Researcher: The target is a DUF3310 domain-containing protein, or possibly one domain of it, and the binder is a 93-residue minibinder.

Target: MNKEIPSYYIGKTYKIEARKVVEDFQADSYNLGTAITYLLRAGKKEGNPAEQDIRKAISHLHFELERIYGKSKTRTGGLAQTGGKL

Starting design: SKEELLEEMRELAEELANEIREKHPEVSDEVVEEVAKEIIKYAKDPKKISRVPLLFSNKLIYEYGIDADDLFDESTLFDKISRRLVEVAEKLQ

Backbone model:
């Protein structure tokens, strides 16, 4: 049962593997790489309705925005009022 | 401090390795140790450290035939540790 690629990670037209897209385009960002993985398979995995995978992608996009915002807040000396009390 | 962040990175690497062992006991010790070694190797490189958990999930899919869906759910320890690795690496950068 090893080394079979799930069909929902293989593109229909060119048989491009989702892992290659992630590795080539977005593996330098954990959150973006994860979000793209869910988007590439959304609606294709049995038992996972498309909105479930879309929500998982959205969660990681929010995590990435939080990361970016935290870097901006640090660089701007705390002008943004987020997360400072927690 | 830099020393506290490096120690946190070592702790995160150990926690991730333990999570992999608990969730995927079929994965060889060599693979788990390599994940931990790469975290330490890239501790100051947030881009390369981001690749570690993503490439590990590819190994699960292509070498072990494991659907990696559960690893990246925002509620999992794997996902939380992976995101913290990036944060710590950015502070060490």
């Amino acid at each position: 049962m090893n080394k079979e690629i799930p069909s929902y990670y293989i593109g229909k037209t060119y048989k491009i593997e989702a892992r290659k897209v992630v590795e080539d385009f977005q593996a330098d960002s954990y959150n973006l790489g994860t979000a793209i993985t869910y988007l590439l398979r959304a609606g294709k995995k049995e038992g996972n309705p498309a909105e479930q995978d879309i929500r998982k992608a959205i969660s990681h996009l929010h995590f990435e925005l939080e990361r970016i915002y935290g870097k901006s807040k640090t660089r701007t000396g705390g002008l943004a009022q987020t997360g400072g009390k927690l | 401090s830099k020393e506290e962040l490096l120690e946190e990175m070592r702790e995160l690497a150990e926690e991730l390795a333990n999570e992999i062992r608990e969730k995927h006991p079929e994965v060889s010790d060599e693979v788990v140790e390599e994940v931990a070694k790469e975290i330490i190797k890239y501790a100051k490189d947030p881009k390369k450290i981001s690749r570690v958990p993503l490439l590990f999930s590819n190994k699960l899919i292509y070498e072990y035939g494991i659907d990696a869906d559960d690893l990246f759910d925002e509620s999992t320890l794997f996902d939380k540790i992976s995101r913290r690795l990036v944060e710590v690496a950015e502070k060490l950068q």

How does it sit?

Modeller: Every structure and outcome here is computed rather than measured. The binder's third, fourth and fifth helices gather around target Y30, which touches binder S50, P53, L54, F72, D79, S82 and R83. The third helix also runs past target D28, A27, E23 and R19. Further out, binder D67 and D69 face a basic target patch of R41, K45 and K56, while binder E90 pairs with target R67 and K71. Each variant edits the incumbent, the best design so far.

Researcher: Take D to E at position 29 and F to L at position 72. Binder D29 has no lasting target contact, while F72 rests against target Y30, T34 and Y38.

Modeller: The variant is far less likely to bind, by the model, and has no reliable pose. Losing the ring might loosen the packing, but the edits cannot be separated. The starting design stays.

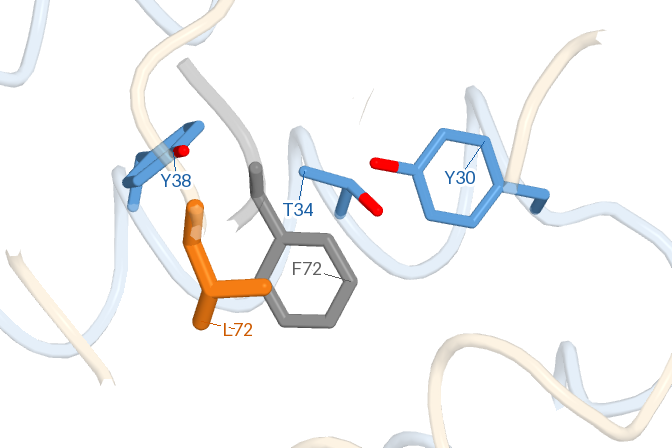
F to L at position 72 near target Y30, T34 and Y38, with the old side chain gray, the new one orange and target residues blue. Here and below, any dashes link polar atoms that lie close in one sampled model; the text goes by what most predictions agree on, which may be fewer bonds.

Researcher: What about Y to F at position 62, where the tyrosine lies against target I5 and R19?

Modeller: Predicted binding is improved, and this becomes the incumbent. F62 keeps those contacts and adds target Y9, while binder E63 gains a salt bridge to target R19. The hydroxyl had no evident hydrogen bond to the target, so removing it may let the ring settle more comfortably.

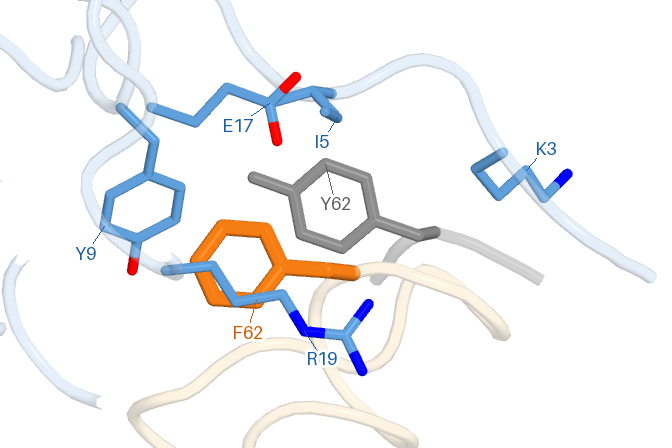
Y to F at position 62, with target I5, Y9 and R19.

Researcher: And S to G at position 50, R to Y at 51 and F to P at 72? S50 hydrogen-bonds to the backbone of target D28 and Y30, R51 pairs with target D28, and F72 covers target Y30, T34, T37 and Y38.

Modeller: It is predicted to bind far worse, with no dependable placement, and is dropped. Glycine and proline can destabilize helices, and tyrosine cannot form the salt bridge. Any of these could contribute.

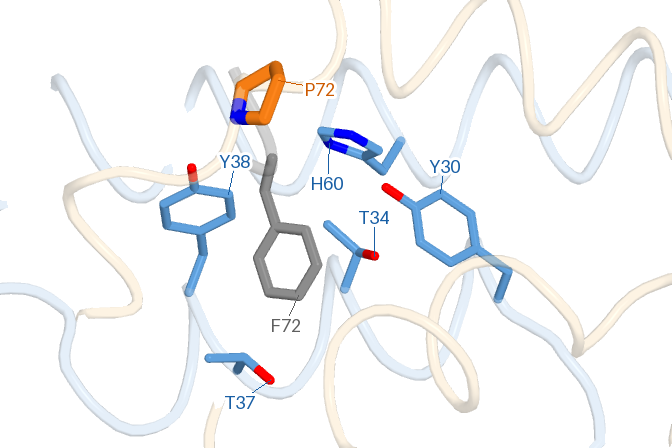
F to P at position 72, overlaid on the earlier pose, with target Y30, T34 and Y38.

Researcher: Consider P to L at position 53, F to L at 72 and S to A at 82. All the old residues touch target Y30.

Modeller: This variant outperforms in silico, and all its edits carry forward. Each new residue still meets target Y30, and L72 retains target T34 and Y38. Leucine and alanine favor helices more than proline and serine do, which may help, though no edit can claim the gain alone. Leucine at 72 is evidently workable in this setting, despite the earlier variant containing it.

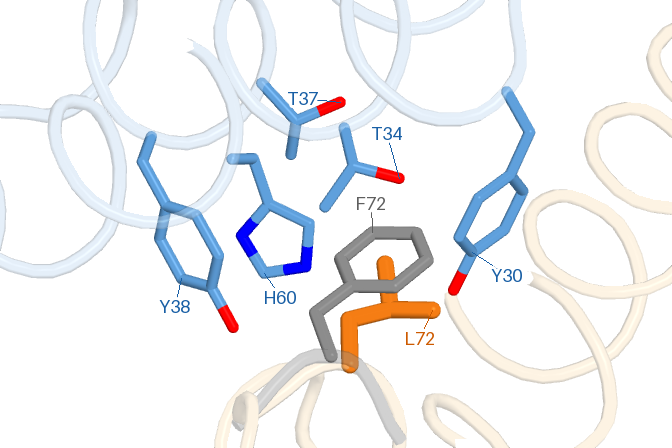
F to L at position 72, with target Y30, T34, T37, Y38 and H60.

Researcher: How does A to W at position 82 fare? The alanine sits against target Y30.

Modeller: Predicted binding is reduced, so alanine stays. W82 still touches target Y30, but binder L53 no longer does. The large ring probably crowds the other residues sharing that tyrosine.

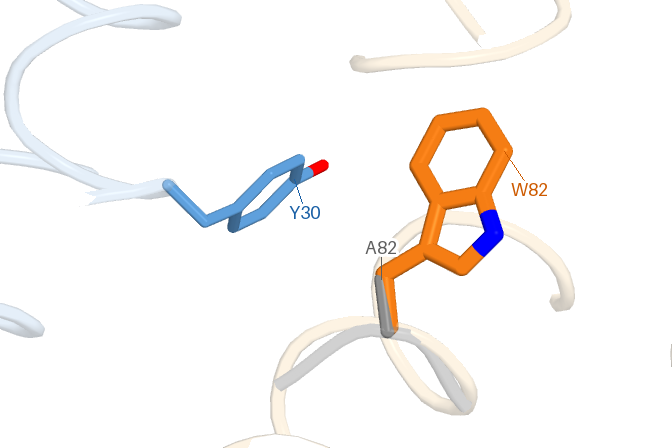
A to W at position 82, beside target Y30.

Researcher: Suppose we take R to K at position 51, D to E at 67 and D to E at 69. R51 pairs with target D28, D67 with target K45, and D69 with target R41, K45 and K56.

Modeller: Predicted binding is essentially unchanged, and the incumbent holds. K51 loses its salt bridge, and E69 loses the one to target K56, but the acids still engage target R41 and K45. Keeping the charges may matter more than exact pairings.

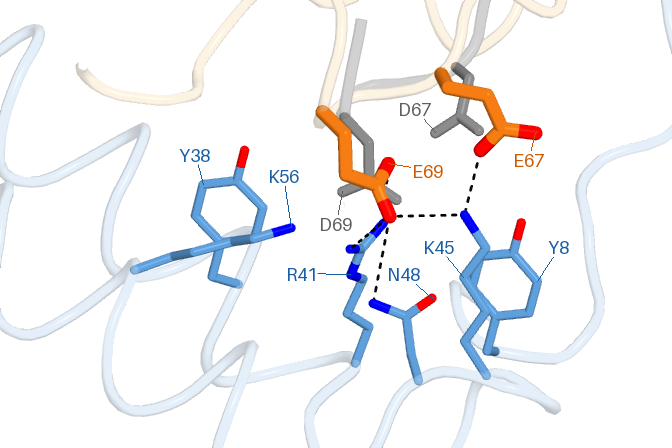
D to E at positions 67 and 69, with target R41, K45, N48 and K56.

Researcher: What of L to D at position 53, D to H at 79 and R to A at 83? L53 touches target Y30, D79 hydrogen-bonds to target Y30 and H60, and R83 lies along target Y30 and F63.

Modeller: The variant underperforms by a wide margin in silico and is discarded. No trustworthy pose emerges. Adding a charge beside target Y30 while replacing its hydrogen-bond partner and trimming its packing plausibly disrupts the site, but individual effects are unknown.

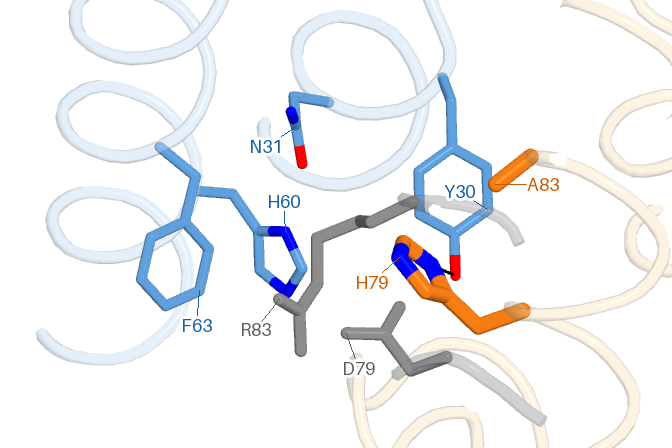
D to H at position 79 and R to A at 83, with target Y30, H60 and F63.

Researcher: And F to M at position 78, where the ring only grazes target Y30?

Modeller: It is predicted to bind about as well, and F78 stays. Methionine makes no persistent target contact, suggesting this position contributes little directly.

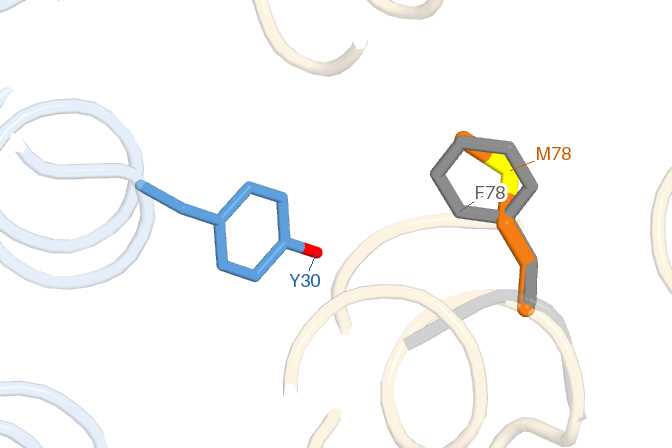
F to M at position 78, near target Y30.

Researcher: E to Q at position 63 replaces the salt-bridge partner of target R19. What happens?

Modeller: Predicted binding hardly moves, so the edit is not kept. Q63 merely brushes target K3. The salt bridge seems dispensable, perhaps because water competes well for charges at an interface's edge.

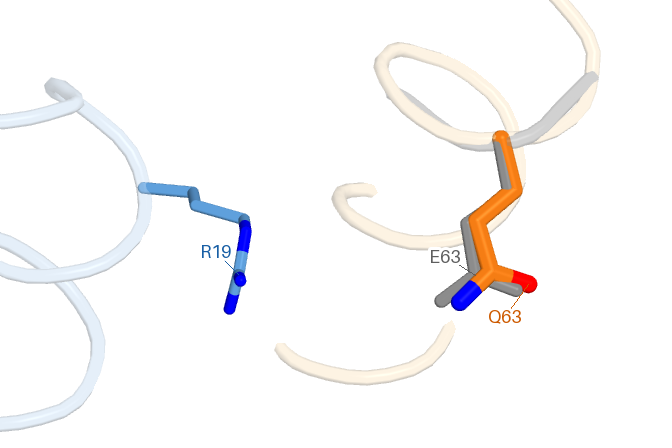
E to Q at position 63, near target R19.

Researcher: Now E to L at position 74, F to L at 78 and A to Y at 82. E74 contacts target S59 and F63, F78 skims target Y30, and A82 rests on it.

Modeller: By the model, this is much less likely to bind, and it is set aside. L74 loses steady contact. Y82 reaches target Y30 and N31, but binder D79 stops packing against target Y30 and H60. Crowding at 82 would fit the tryptophan result, although the other edits may share responsibility.

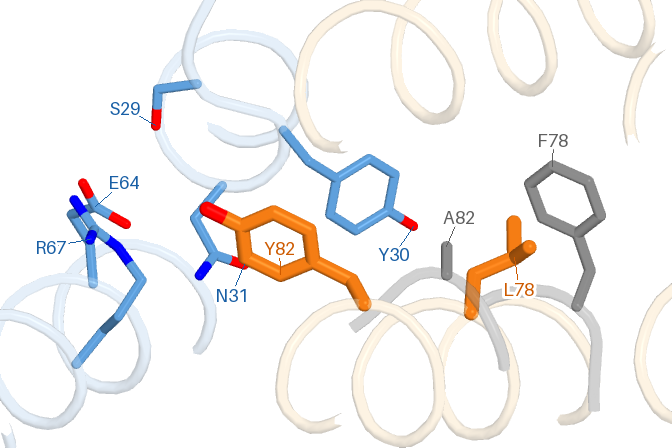
A to Y at position 82 and F to L at 78, with target Y30 and N31.

Researcher: How about S to V at position 50 and R to Y at 51? S50 hydrogen-bonds to the backbone of target D28 and Y30, and R51 contacts target A27 and D28.

Modeller: Predicted binding is sharply reduced, leaving the incumbent in place. V50 still touches target D28, S29 and Y30 but loses the hydrogen bonds, and Y51 has no stable contact. This stretch of target seems to want polar partners, though neither edit is isolated.

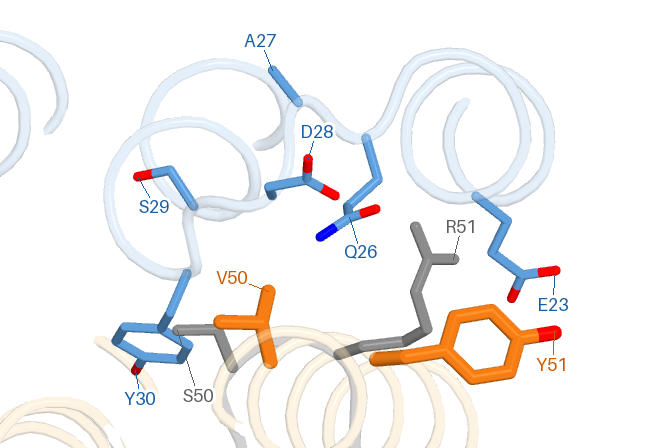
S to V at position 50 and R to Y at 51, with target A27, D28, S29 and Y30.

Researcher: Take S to Q at position 50, replacing that same serine, with V to I at 86, where valine scarcely reaches target Y30 and R67.

Modeller: The pair is predicted to bind better and becomes the incumbent. Q50 keeps a hydrogen bond to the backbone of target Y30, and I86 now packs against that residue. Glutamine's polar tip and isoleucine's extra carbon could each help, even though binder L53 and L54 lose touch with the tyrosine.

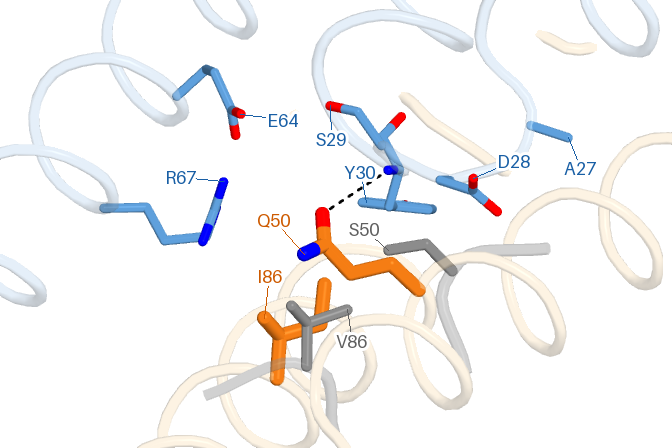
S to Q at position 50 and V to I at 86, with target D28, S29, Y30 and R67.

Researcher: What does L to K at position 54 do? The leucine nestles against target V22, A27 and G33.

Modeller: Predicted binding stays level, and leucine remains. K54 preserves those contacts, adds target Y30 and hydrogen-bonds to target T34. Its carbon chain probably stands in for leucine, while the cost of shielding its charge from water may offset the additions.

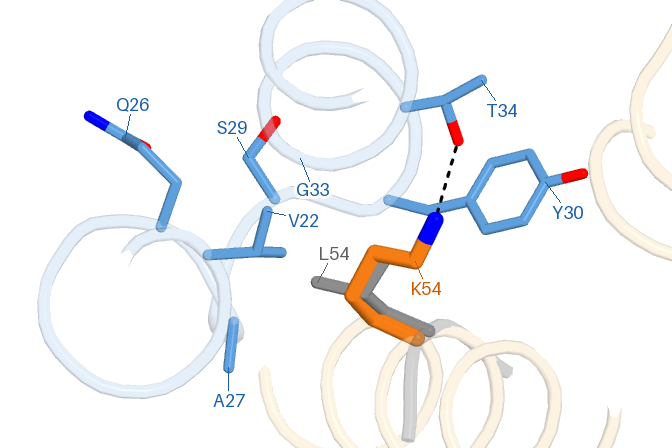
L to K at position 54, with target V22, A27, Y30, G33 and T34.

Researcher: And E to D at position 90, which pairs with target R67?

Modeller: The variant is about as likely to bind, by the model, and is not adopted. D90 keeps the salt bridge and touches target K71, so either acid appears to reach.

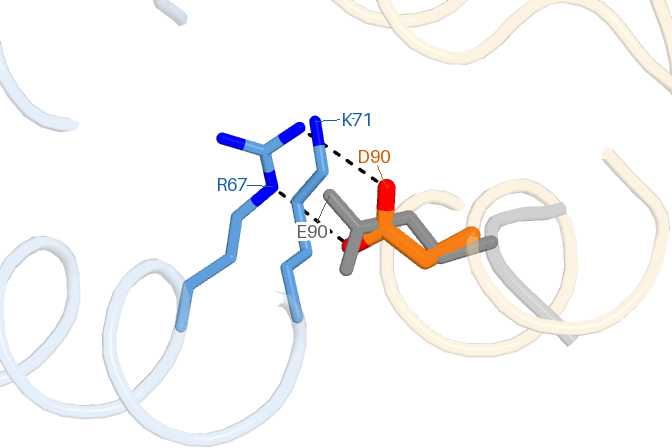
E to D at position 90, with target R67 and K71.

Researcher: Consider L to V at position 54, D to Y at 73 and E to N at 74. L54 meets target V22, A27 and G33, D73 pairs with target K56, and E74 touches target F63.

Modeller: It underperforms in silico and is dropped. V54 trades target V22 and G33 for Y30, and Y73 only leans on target K56. N74 keeps target F63 and hydrogen-bonds to target S59. Shorter reach at 54 or the lost negative charges could be responsible.

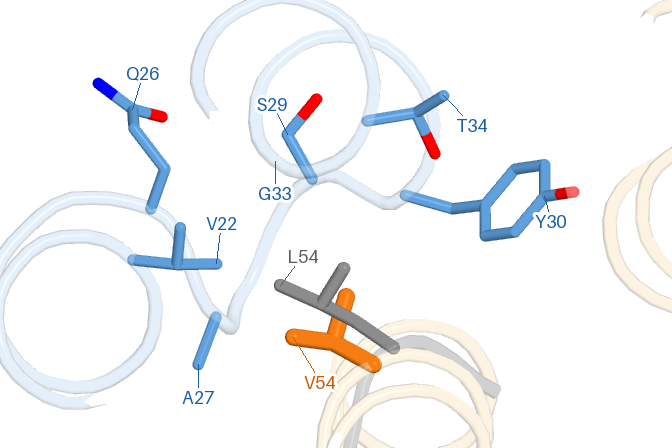
L to V at position 54, with target V22, A27, Y30 and G33.

Researcher: What about L to I at position 72, where leucine covers target Y30, T34 and Y38?

Modeller: Predicted binding is about the same, so L72 stays. Isoleucine keeps target T34 and Y38 but leaves Y30, which binder L53 touches again. The neighbors may compensate for one another.

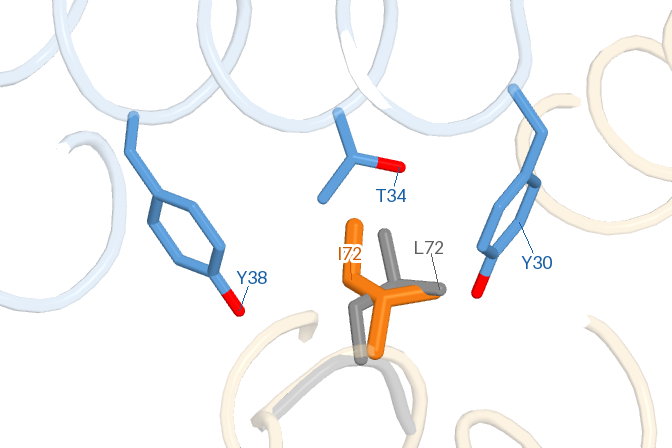
L to I at position 72, with target Y30, T34 and Y38.

Researcher: Then F to D at position 62 with L to T at 72? F62 lies on target Y9 and R19, and L72 on target Y30, T34 and Y38.

Modeller: It performs comparably in silico, and the incumbent stands. D62 still touches target R19 but sits near the like charge of target E17. T72 swaps its packing for a hydrogen bond to target Y38, while binder L53 and L54 return to target Y30. The contacts do not fully explain why so much change is tolerated.

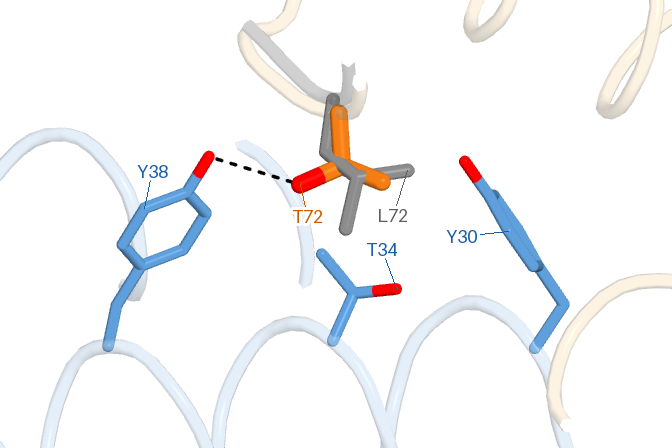
L to T at position 72, with target Y30, T34 and Y38.

Researcher: And L to S at position 55 with R to W at 83? L55 touches target E23, and R83 spans target Y30 and F63.

Modeller: This is predicted to bind worse and is not kept. S55 loses steady contact, and W83 holds target F63 but exchanges target Y30 for R67. Binder R51 and N58 also lose packing, so loosening along the third helix may contribute alongside the change at 83.

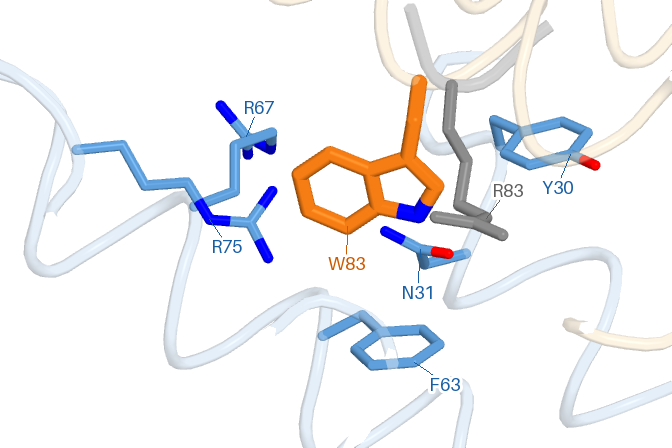
R to W at position 83, with target Y30, F63 and R67.

Researcher: How about A to I at position 68 and F to Y at 78? A68 contacts target Y38, including through a backbone hydrogen bond, and F78 is barely within reach of target Y30.

Modeller: Predicted binding shows no real change, and neither edit is kept. I68 packs against target T37 and Y38 without that hydrogen bond, and binder D69 loses its salt bridge to target K45. Y78 remains marginal. Gains and losses may cancel.

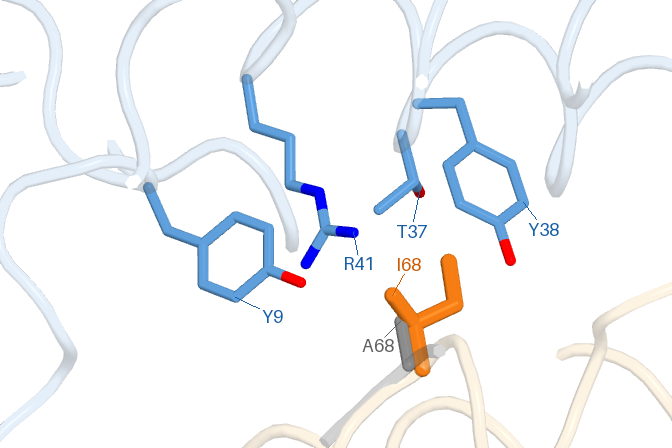
A to I at position 68, with target T37, Y38 and R41.

Researcher: Which design is best overall?

Modeller: The one combining Q50, L53, F62, L72, A82 and I86. It is predicted to bind far better than the starting design, with a confidently modelled interface.

Final design: SKEELLEEMRELAEELANEIREKHPEVSDEVVEEVAKEIIKYAKDPKKIQRVLLLFSNKLIFEYGIDADDLLDESTLFDKIARRLIEVAEKLQ

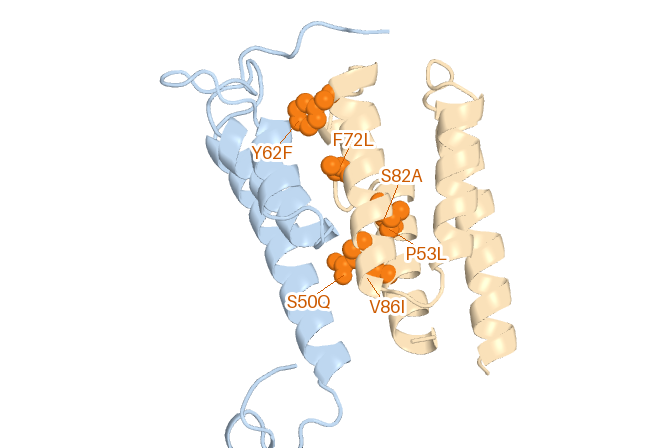
The final complex, with the target pale blue, the binder pale orange and side chains that differ from the start as orange spheres.

Researcher: What does this target want from a binder?

Modeller: The predictions favor a close, uncrowded fit around target Y30. That means a hydrogen-bonding side chain at binder position 50, a small one at 82 and an aliphatic one at 86. Binder D79, which hydrogen-bonds to target Y30 and H60, and R83, which lies along target Y30 and F63, look worth keeping, though they were only altered alongside other edits.

Binder position 54 accepts leucine or lysine, both long enough to reach target V22 and G33. Phenylalanine is favored over tyrosine at 62, but neither 62 nor 72 strictly needs a ring. The favored designs keep a basic residue at binder position 51 near target D28, and acids at 67, 69, 73 and 90 facing the target's lysines and arginines. Binder positions 63 and 78 seem forgiving.

The predictions argue against large rings at binder position 82, and against tyrosine at 51 combined with loss of the hydrogen-bonding side chain at 50. They also discourage glycine or proline in the contacting helices and an acid at 53, although that evidence comes only from combined edits.